Mutating a helical minibinder against a bacterial YlxR domain-containing protein

The binder covers a patch of the target made of an acidic loop, the strand that follows it, and a helix near the C-terminus along with its trailing residues. Charged and hydrophobic side chains lie side by side across this surface, and the 77-residue binder lays two helices against it. All structures and binding effects here are predictions from computer-built models of the interface, and none is measured.

Target sequence: MGAEQRQIPARTCVLCRNRRQKDVLFRIVRTPEGDIVFDKTGKLNGRGAYVCRDDGCWDDDVYRGKLQAALKIEIDDSTFKLLYRSINSVIDE

Starting binder: SRELAEKEARYLRLIAHYQRILRRVQRYRARALKQGNSKRNRFRIDMATERIEVAQAYIAHFKRRLAEVRRLMAAQQ

The two are predicted to dock like this:
């Protein structure tokens, strides 16, 4: 009954559909106001989707469509590209 | 209305949040610029520059949303 072994939860990247441990995924959230942002803390309110940083997940309009479906909102190209830039700039040095 | 005032407050908080990030990353970049020309240090400078640009883009976006909320507040009284 007790947790003998700690495991990091797995989630599915909505873009490539690969299951990955949550600590290598990035939460994108649609806020109640309809803004779409990278949720670094995991604490923002709204509908969330998990994505990986792999270039192949972000290079294709098909993948923008998948994020739109997951968040149930239209995402223009500039918003999609800003999200990618946001997750790629998370280097704490 | 109360709903619009709550939206205004949320956008003000988001703007302040990204402004704090912007100032922190600007200071980090300024320090890195003083530390020499290694490949690793150039990478740090480039990443800080990108993070500054991302923060500025979010600030601009939320300022536009705030302005829209304030126009609606003014139109209602």
């Amino acid at each position: 009954m007790g947790a003998e072994q700690r495991q990091i939860p797995a989630r599915t990247c909505v873009l490539c559909r690969n299951r990955r441990q949550k600590d290598v995924l990035f939460r994108i959230v649609r806020t109640p106001e309809g803004d779409i942002v990278f949720d670094k803390t995991g604490k923002l309110n709204g509908r969330g989707a998990y994505v990986c940083r792999d270039d192949g997940c972000w290079d294709d309009d098909v993948y923008r469509g998948k994020l739109q479906a997951a968040l149930k909102i239209e995402i223009d190209d500039s918003t999609f590209k800003l999200l990618y830039r946001s997750i790629n700039s998370v280097i704490d040095e | 209305s109360r709903e619009l005032a709550e939206k205004e407050a949320r956008y003000l908080r988001l703007i302040a949040h990204y402004q704090r990030i912007l100032r922190r990353v600007q200071r980090y970049r300024a320090r890195a610029l003083k530390q020499g020309n290694s490949k690793r240090n150039r990478f740090r400078i480039d990443m800080a520059t990108e993070r500054i640009e991302v923060a500025q883009a979010y600030i601009a976006h939320f300022k536009r949303r705030l302005a829209e909320v304030r126009r609606l507040m003014a139109a209602q009284q």

Each step mutates the baseline, meaning the best design so far, and is compared with it. Mutations always belong to the binder.

Step 1 combines R10→F, R44→L and R65→Q. R10, on the first helix, forms a salt bridge with target E33. On the second helix, R65 bridges to target D35 and hydrogen bonds to the E33 backbone, while R44 has no steady contact. Predicted binding goes down against the baseline. The variant has no reliable placement on the target. Removing positive charge from the acidic patch is a plausible cause, but the mutations cannot be judged separately.

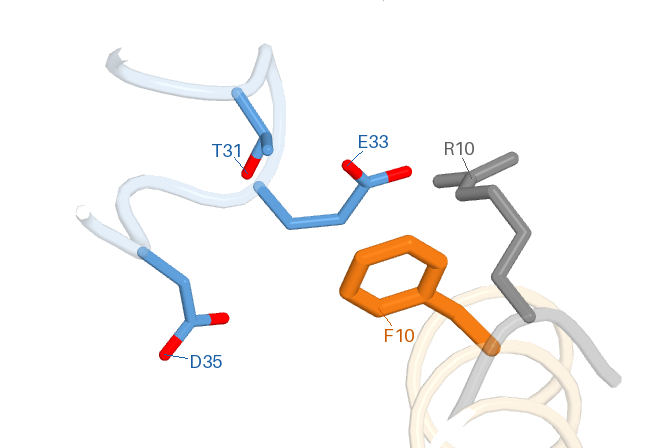
R10→F near target T31, E33 and D35, with the old side chain in gray, the new one in orange and target residues in blue. Throughout, dashed lines are the polar contacts of just the one model drawn; only those that persist from model to model count as bonds in the text.

Step 2 is Y18→F, on the first helix, where the tyrosine makes no consistent contact with the target. Compared with the baseline, this variant is predicted to be the stronger binder. F18 rests against V37 on the target's strand. Without the hydroxyl, the ring probably sits more comfortably beside a hydrophobic valine. F18 is carried forward.

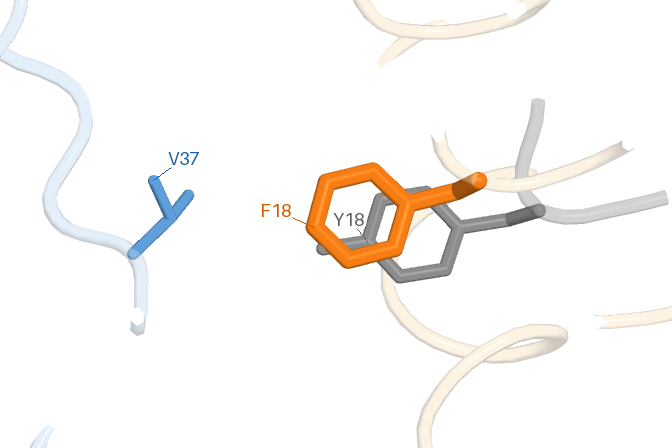
Y18→F with target V37.

Step 3 is K7→E, early in the first helix, where the lysine lies against target E33. With this mutation, the binder is expected to hold the target less strongly. Its position on the target becomes uncertain. The likely reason is repulsion, since the mutation puts one carboxylate next to another.

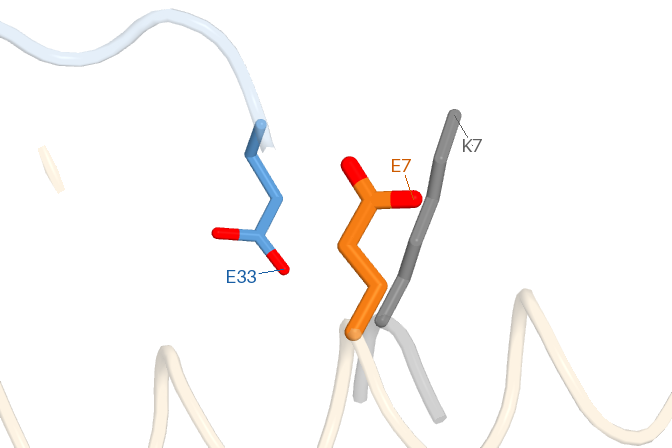
K7→E with target E33.

Step 4 looks at E53→R, V54→W and A57→G, all on the second helix. E53 pairs with target R85, V54 nestles among target L82, R85 and S86, and A57 touches L82. The predicted call is a large reduction in binding, and no dependable complex emerges. Arginine would face a like charge, tryptophan may be too bulky for the valine's space, and glycine tends to destabilize helices. Any of these could contribute.

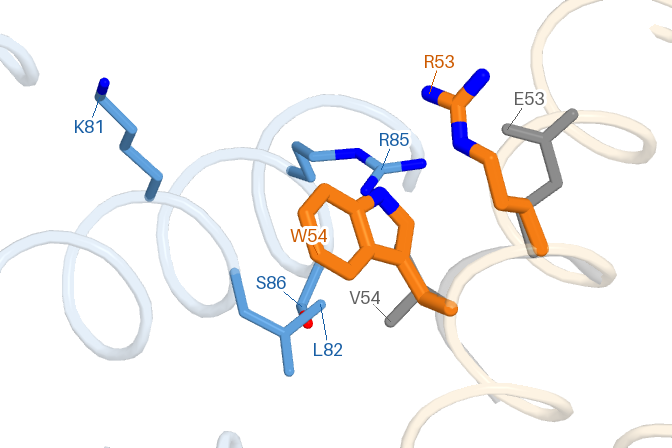
V54→W and E53→R overlaid on the baseline's pose, with target K81, L82, R85 and S86.

Step 5 combines E50→Q, R51→K and Y58→H on the second helix. E50 forms a salt bridge with target R85 and touches S89. R51 also touches S89 and sits near the like charge of target K40, while Y58 covers target V37 and L82. Computed binding falls far below the baseline, with no trustworthy docking position. Losing both a charge pair and some hydrophobic cover could explain this, though the share of each mutation is unknown.

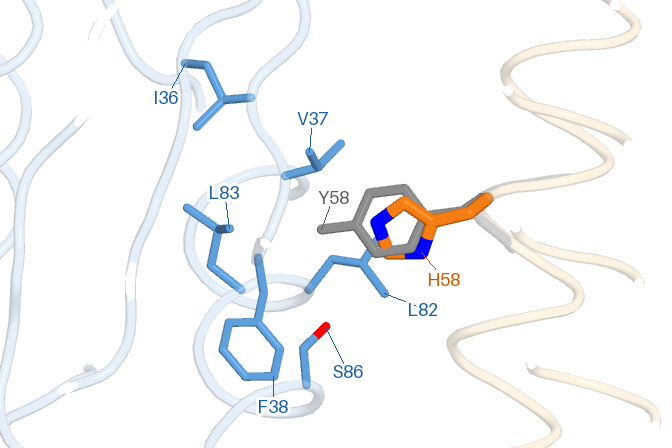
Y58→H overlaid on the baseline's pose, with target I36, V37, F38, L82, L83 and S86.

Step 6 is R51→N alone, replacing the arginine that lies against target S89 and close to K40. The variant is predicted to be a much weaker binder than the baseline. The model cannot place it with confidence. Removing a positive charge near a lysine ought to relieve repulsion, so the contacts do not explain the result.

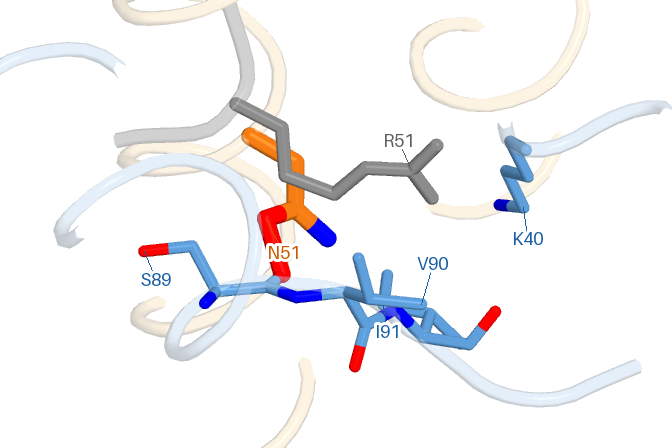
R51→N with target K40, S89, V90 and I91.

Step 7 is F62→L, on the second helix, where the ring rests on target D35 and V37. Mutated this way, the binder is expected to bind less strongly, and its orientation is no longer well defined. Leucine is still hydrophobic, but it probably covers the strand less well than a broad, flat ring does.

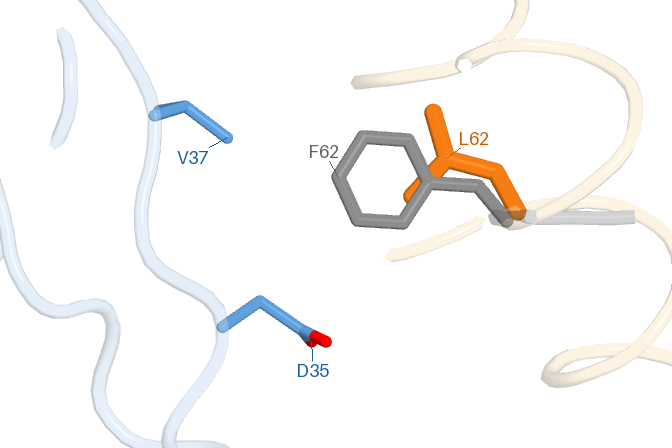
F62→L overlaid on the baseline's pose, with target D35 and V37.

Step 8 examines F18→H, at the ring that now touches target V37. The prediction is reduced binding, without a reliable bound structure. Phenylalanine has now outperformed both tyrosine and histidine here, which suggests that V37 prefers a ring with no polar atoms.

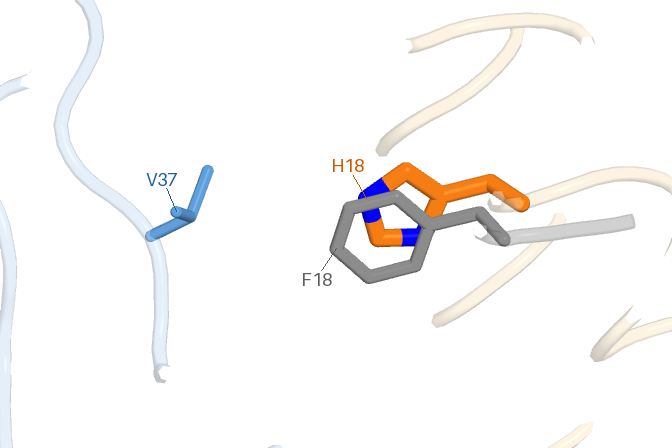
F18→H with target V37.

Step 9 is R10→S, replacing the arginine that lies along target E33 and forms a salt bridge with it. Predicted binding is about level with the baseline. S10 still touches E33 and now hydrogen bonds to it, which apparently makes up for the charge pair. With no clear gain, the baseline keeps R10.

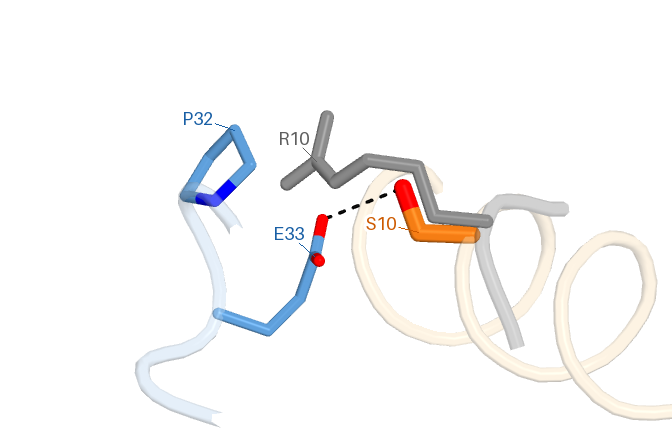
R10→S with target P32 and E33.

Step 10 is R65→K, toward the end of the second helix, where the arginine forms a salt bridge with target D35. Of the two designs, the variant is probably the weaker binder in the models. K65 only grazes D35. The charge is unchanged, so the arginine's longer reach and forked head seem to matter for engaging this carboxylate.

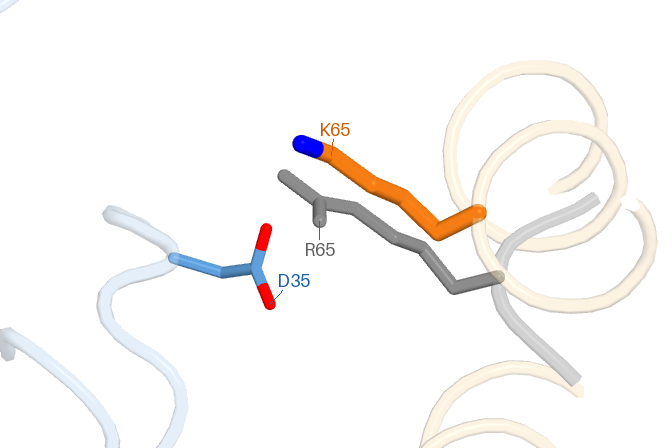
R65→K with target D35.

Step 11 is R10→K, again at the arginine paired with target E33. With lysine here, the binder is predicted to bind far less strongly, and the model finds no convincing arrangement of the two proteins. The contacts offer no explanation, given that uncharged serine is tolerated. A substitution that preserves charge is not necessarily a mild one.

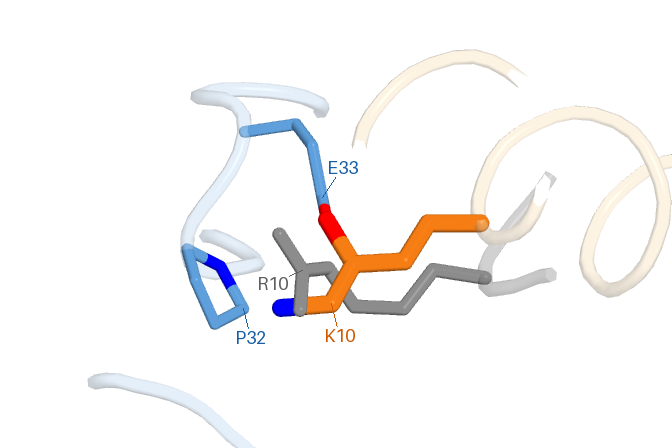
R10→K with target P32 and E33.

Step 12 looks at E50→D, at the glutamate that bridges to target R85 and touches S89. The computed verdict is that it reduces binding, and the placement is again uncertain. Aspartate keeps the charge but is one methylene shorter, so it may struggle to reach R85. It is also less suited to a helix.

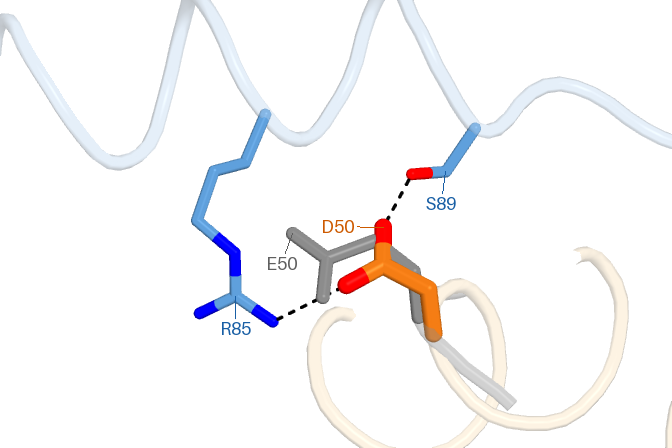
E50→D with target R85 and S89.

Step 13 is H61→Q, on the second helix, where the histidine hydrogen bonds to target D35. Modelled binding goes up relative to the baseline. Q61 makes only marginal contact with D35, so the contacts do not account for the gain. Glutamine's flexibility or its liking for helices may help. Q61 joins F18 in the baseline.

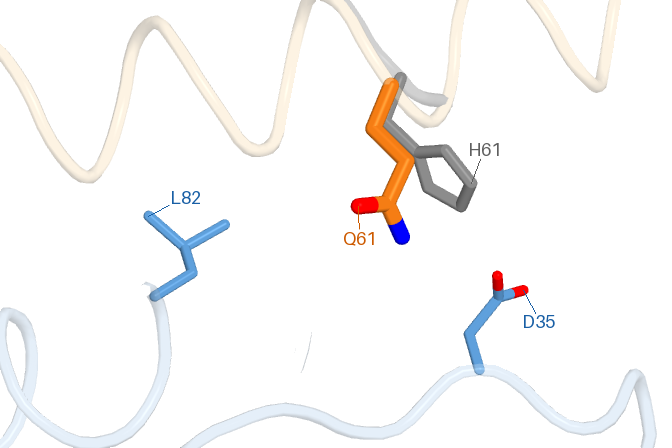
H61→Q with target D35 and L82.

Step 14 combines K7→E, R51→N and R71→A. K7 touches target E33, R51 sits by target S89 and K40, and R71, late in the second helix, has no lasting contact. Against the baseline, this variant is predicted to be by far the weaker binder. It has no well-determined binding position. K7→E and R51→N were each unfavorable alone, so the result says little about R71→A.

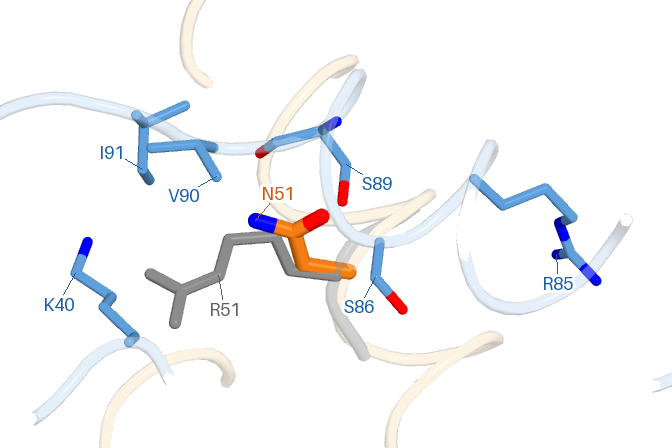
R51→N overlaid on the baseline's pose, with target K40, R85, S86, S89, V90 and I91.

Step 15 applies R51→N by itself to the baseline that now contains Q61. The arginine still touches target S89 and lies near K40. So mutated, the binder is expected to bind much less strongly, and once more it cannot be placed reliably. This matches step 6, so Q61 does not make the asparagine acceptable.

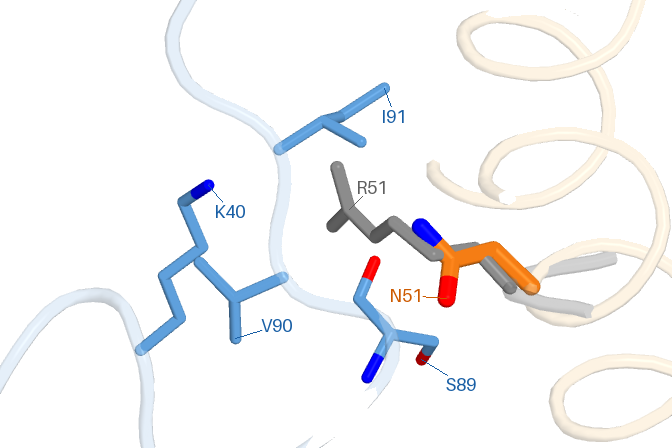
R51→N overlaid on the baseline's pose, with target K40, S89, V90 and I91.

Step 16 examines R51→N together with A55→H and R71→A, all on the second helix. R51 lies by target S89 and K40, and neither alanine 55 nor arginine 71 has a steady target contact. The predicted call is a large enhancement of binding. N51 rests against S89 and hydrogen bonds to both its side chain and its backbone, and the like-charge pairing of this position with K40 is gone. Binder M47 shifts from target I91 to S89, and binder V25 now touches I91.

Neither H55 nor A71 engages the target consistently, yet N51 without them is strongly unfavorable. They may act indirectly, changing how the helices sit so that the short asparagine can reach S89. H55 is the ingredient absent from step 14, but that variant also carried K7→E, so no single mutation can take the credit. All three enter the baseline.

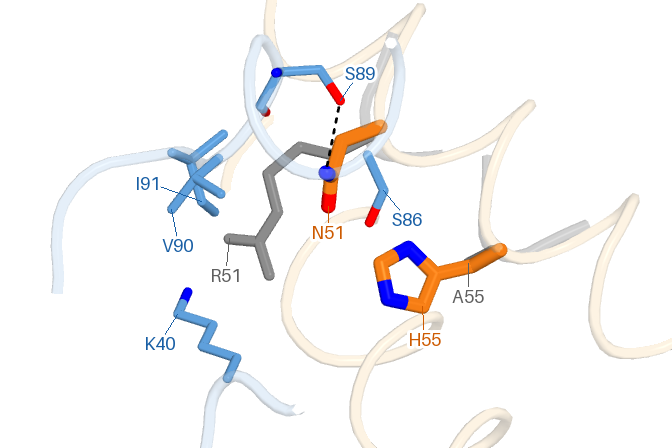
R51→N and A55→H with target K40, S86, S89, V90 and I91.

Step 17 is Y11→H, on the first helix. The tyrosine lies against target E33 and D35 and hydrogen bonds to D35. Predicted binding drops below the baseline. H11 keeps the hydrogen bond and the E33 contact but no longer rests on D35. Binder L14 now touches D35, and R65 bonds to the backbone of target G34. Meanwhile, binder H17 loses target T41 and L44, and Q61 loses a hydrogen bond that it makes to D35 in the current baseline. The smaller ring probably lets the binder settle into a less favorable position.

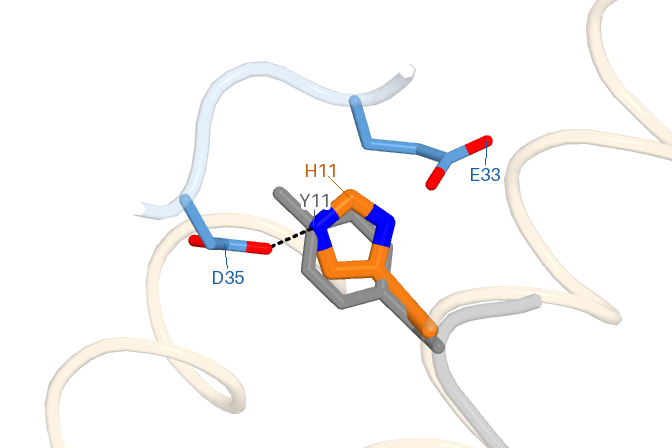
Y11→H with target E33 and D35.

Step 18 is E50→L, at the glutamate paired with target R85 and touching S89. Next to the baseline, the variant is predicted to be the weaker binder. L50 cannot form the salt bridge and only brushes S89, and binder M47 loses its S89 contact as well. Taken with the aspartate result, this suggests that the position needs both the charge and the length of glutamate.

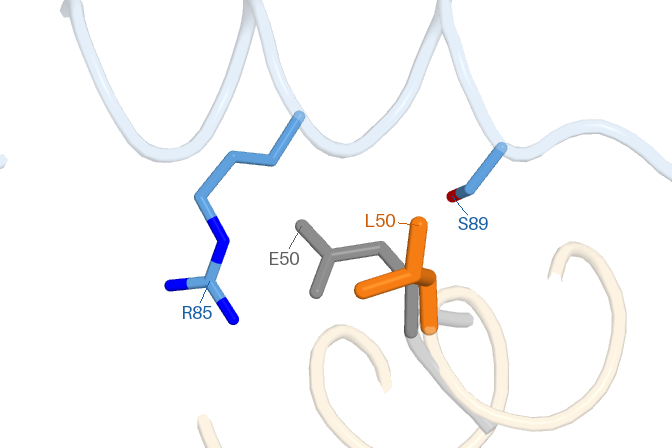
E50→L with target R85 and S89.

The best design overall is the one from step 16, carrying Y18→F, R51→N, A55→H, H61→Q and R71→A. It is predicted to bind far better than the starting design, and its interface is modelled with confidence.

Final binder: SRELAEKEARYLRLIAHFQRILRRVQRYRARALKQGNSKRNRFRIDMATENIEVHQAYIAQFKRRLAEVRALMAAQQ

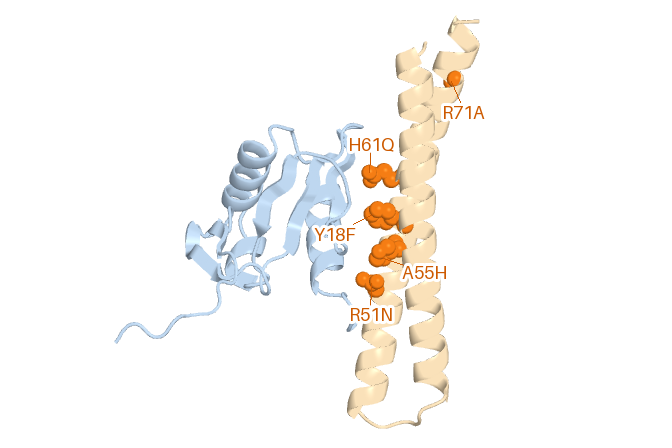
The whole final complex, with the target in pale blue, the binder in pale orange and the side chains that differ from the start as orange spheres.

At the target's acidic E33 and D35, the predictions favor positive and hydrogen-bonding partners on the binder: lysine at 7, tyrosine at 11, glutamine at 61 and arginine at 65. Position 10 accepts arginine or serine. In the hydrophobic middle, they favor phenylalanine at 18 and 62 against target V37. The best design also keeps Y58 over V37 and L82, and V54 and A57 against L82, although these three were only changed in combinations.

Along the target's C-terminal helix and tail, the predictions favor glutamate at 50 to meet R85, with E53 retained beside it. Asparagine at 51 suits target S89, but has been favored only in the company of H55 and A71. Binder V25 and Y28 cover target I91 at this end.

The models argue against an acid at 7, a polar ring at 18, smaller side chains at 11 or 62, and a shorter or nonpolar one at 50. They also disfavor lysine in place of arginine at 10 or 65. On this surface, matching the charge appears to be insufficient unless the side chain's shape and reach also fit.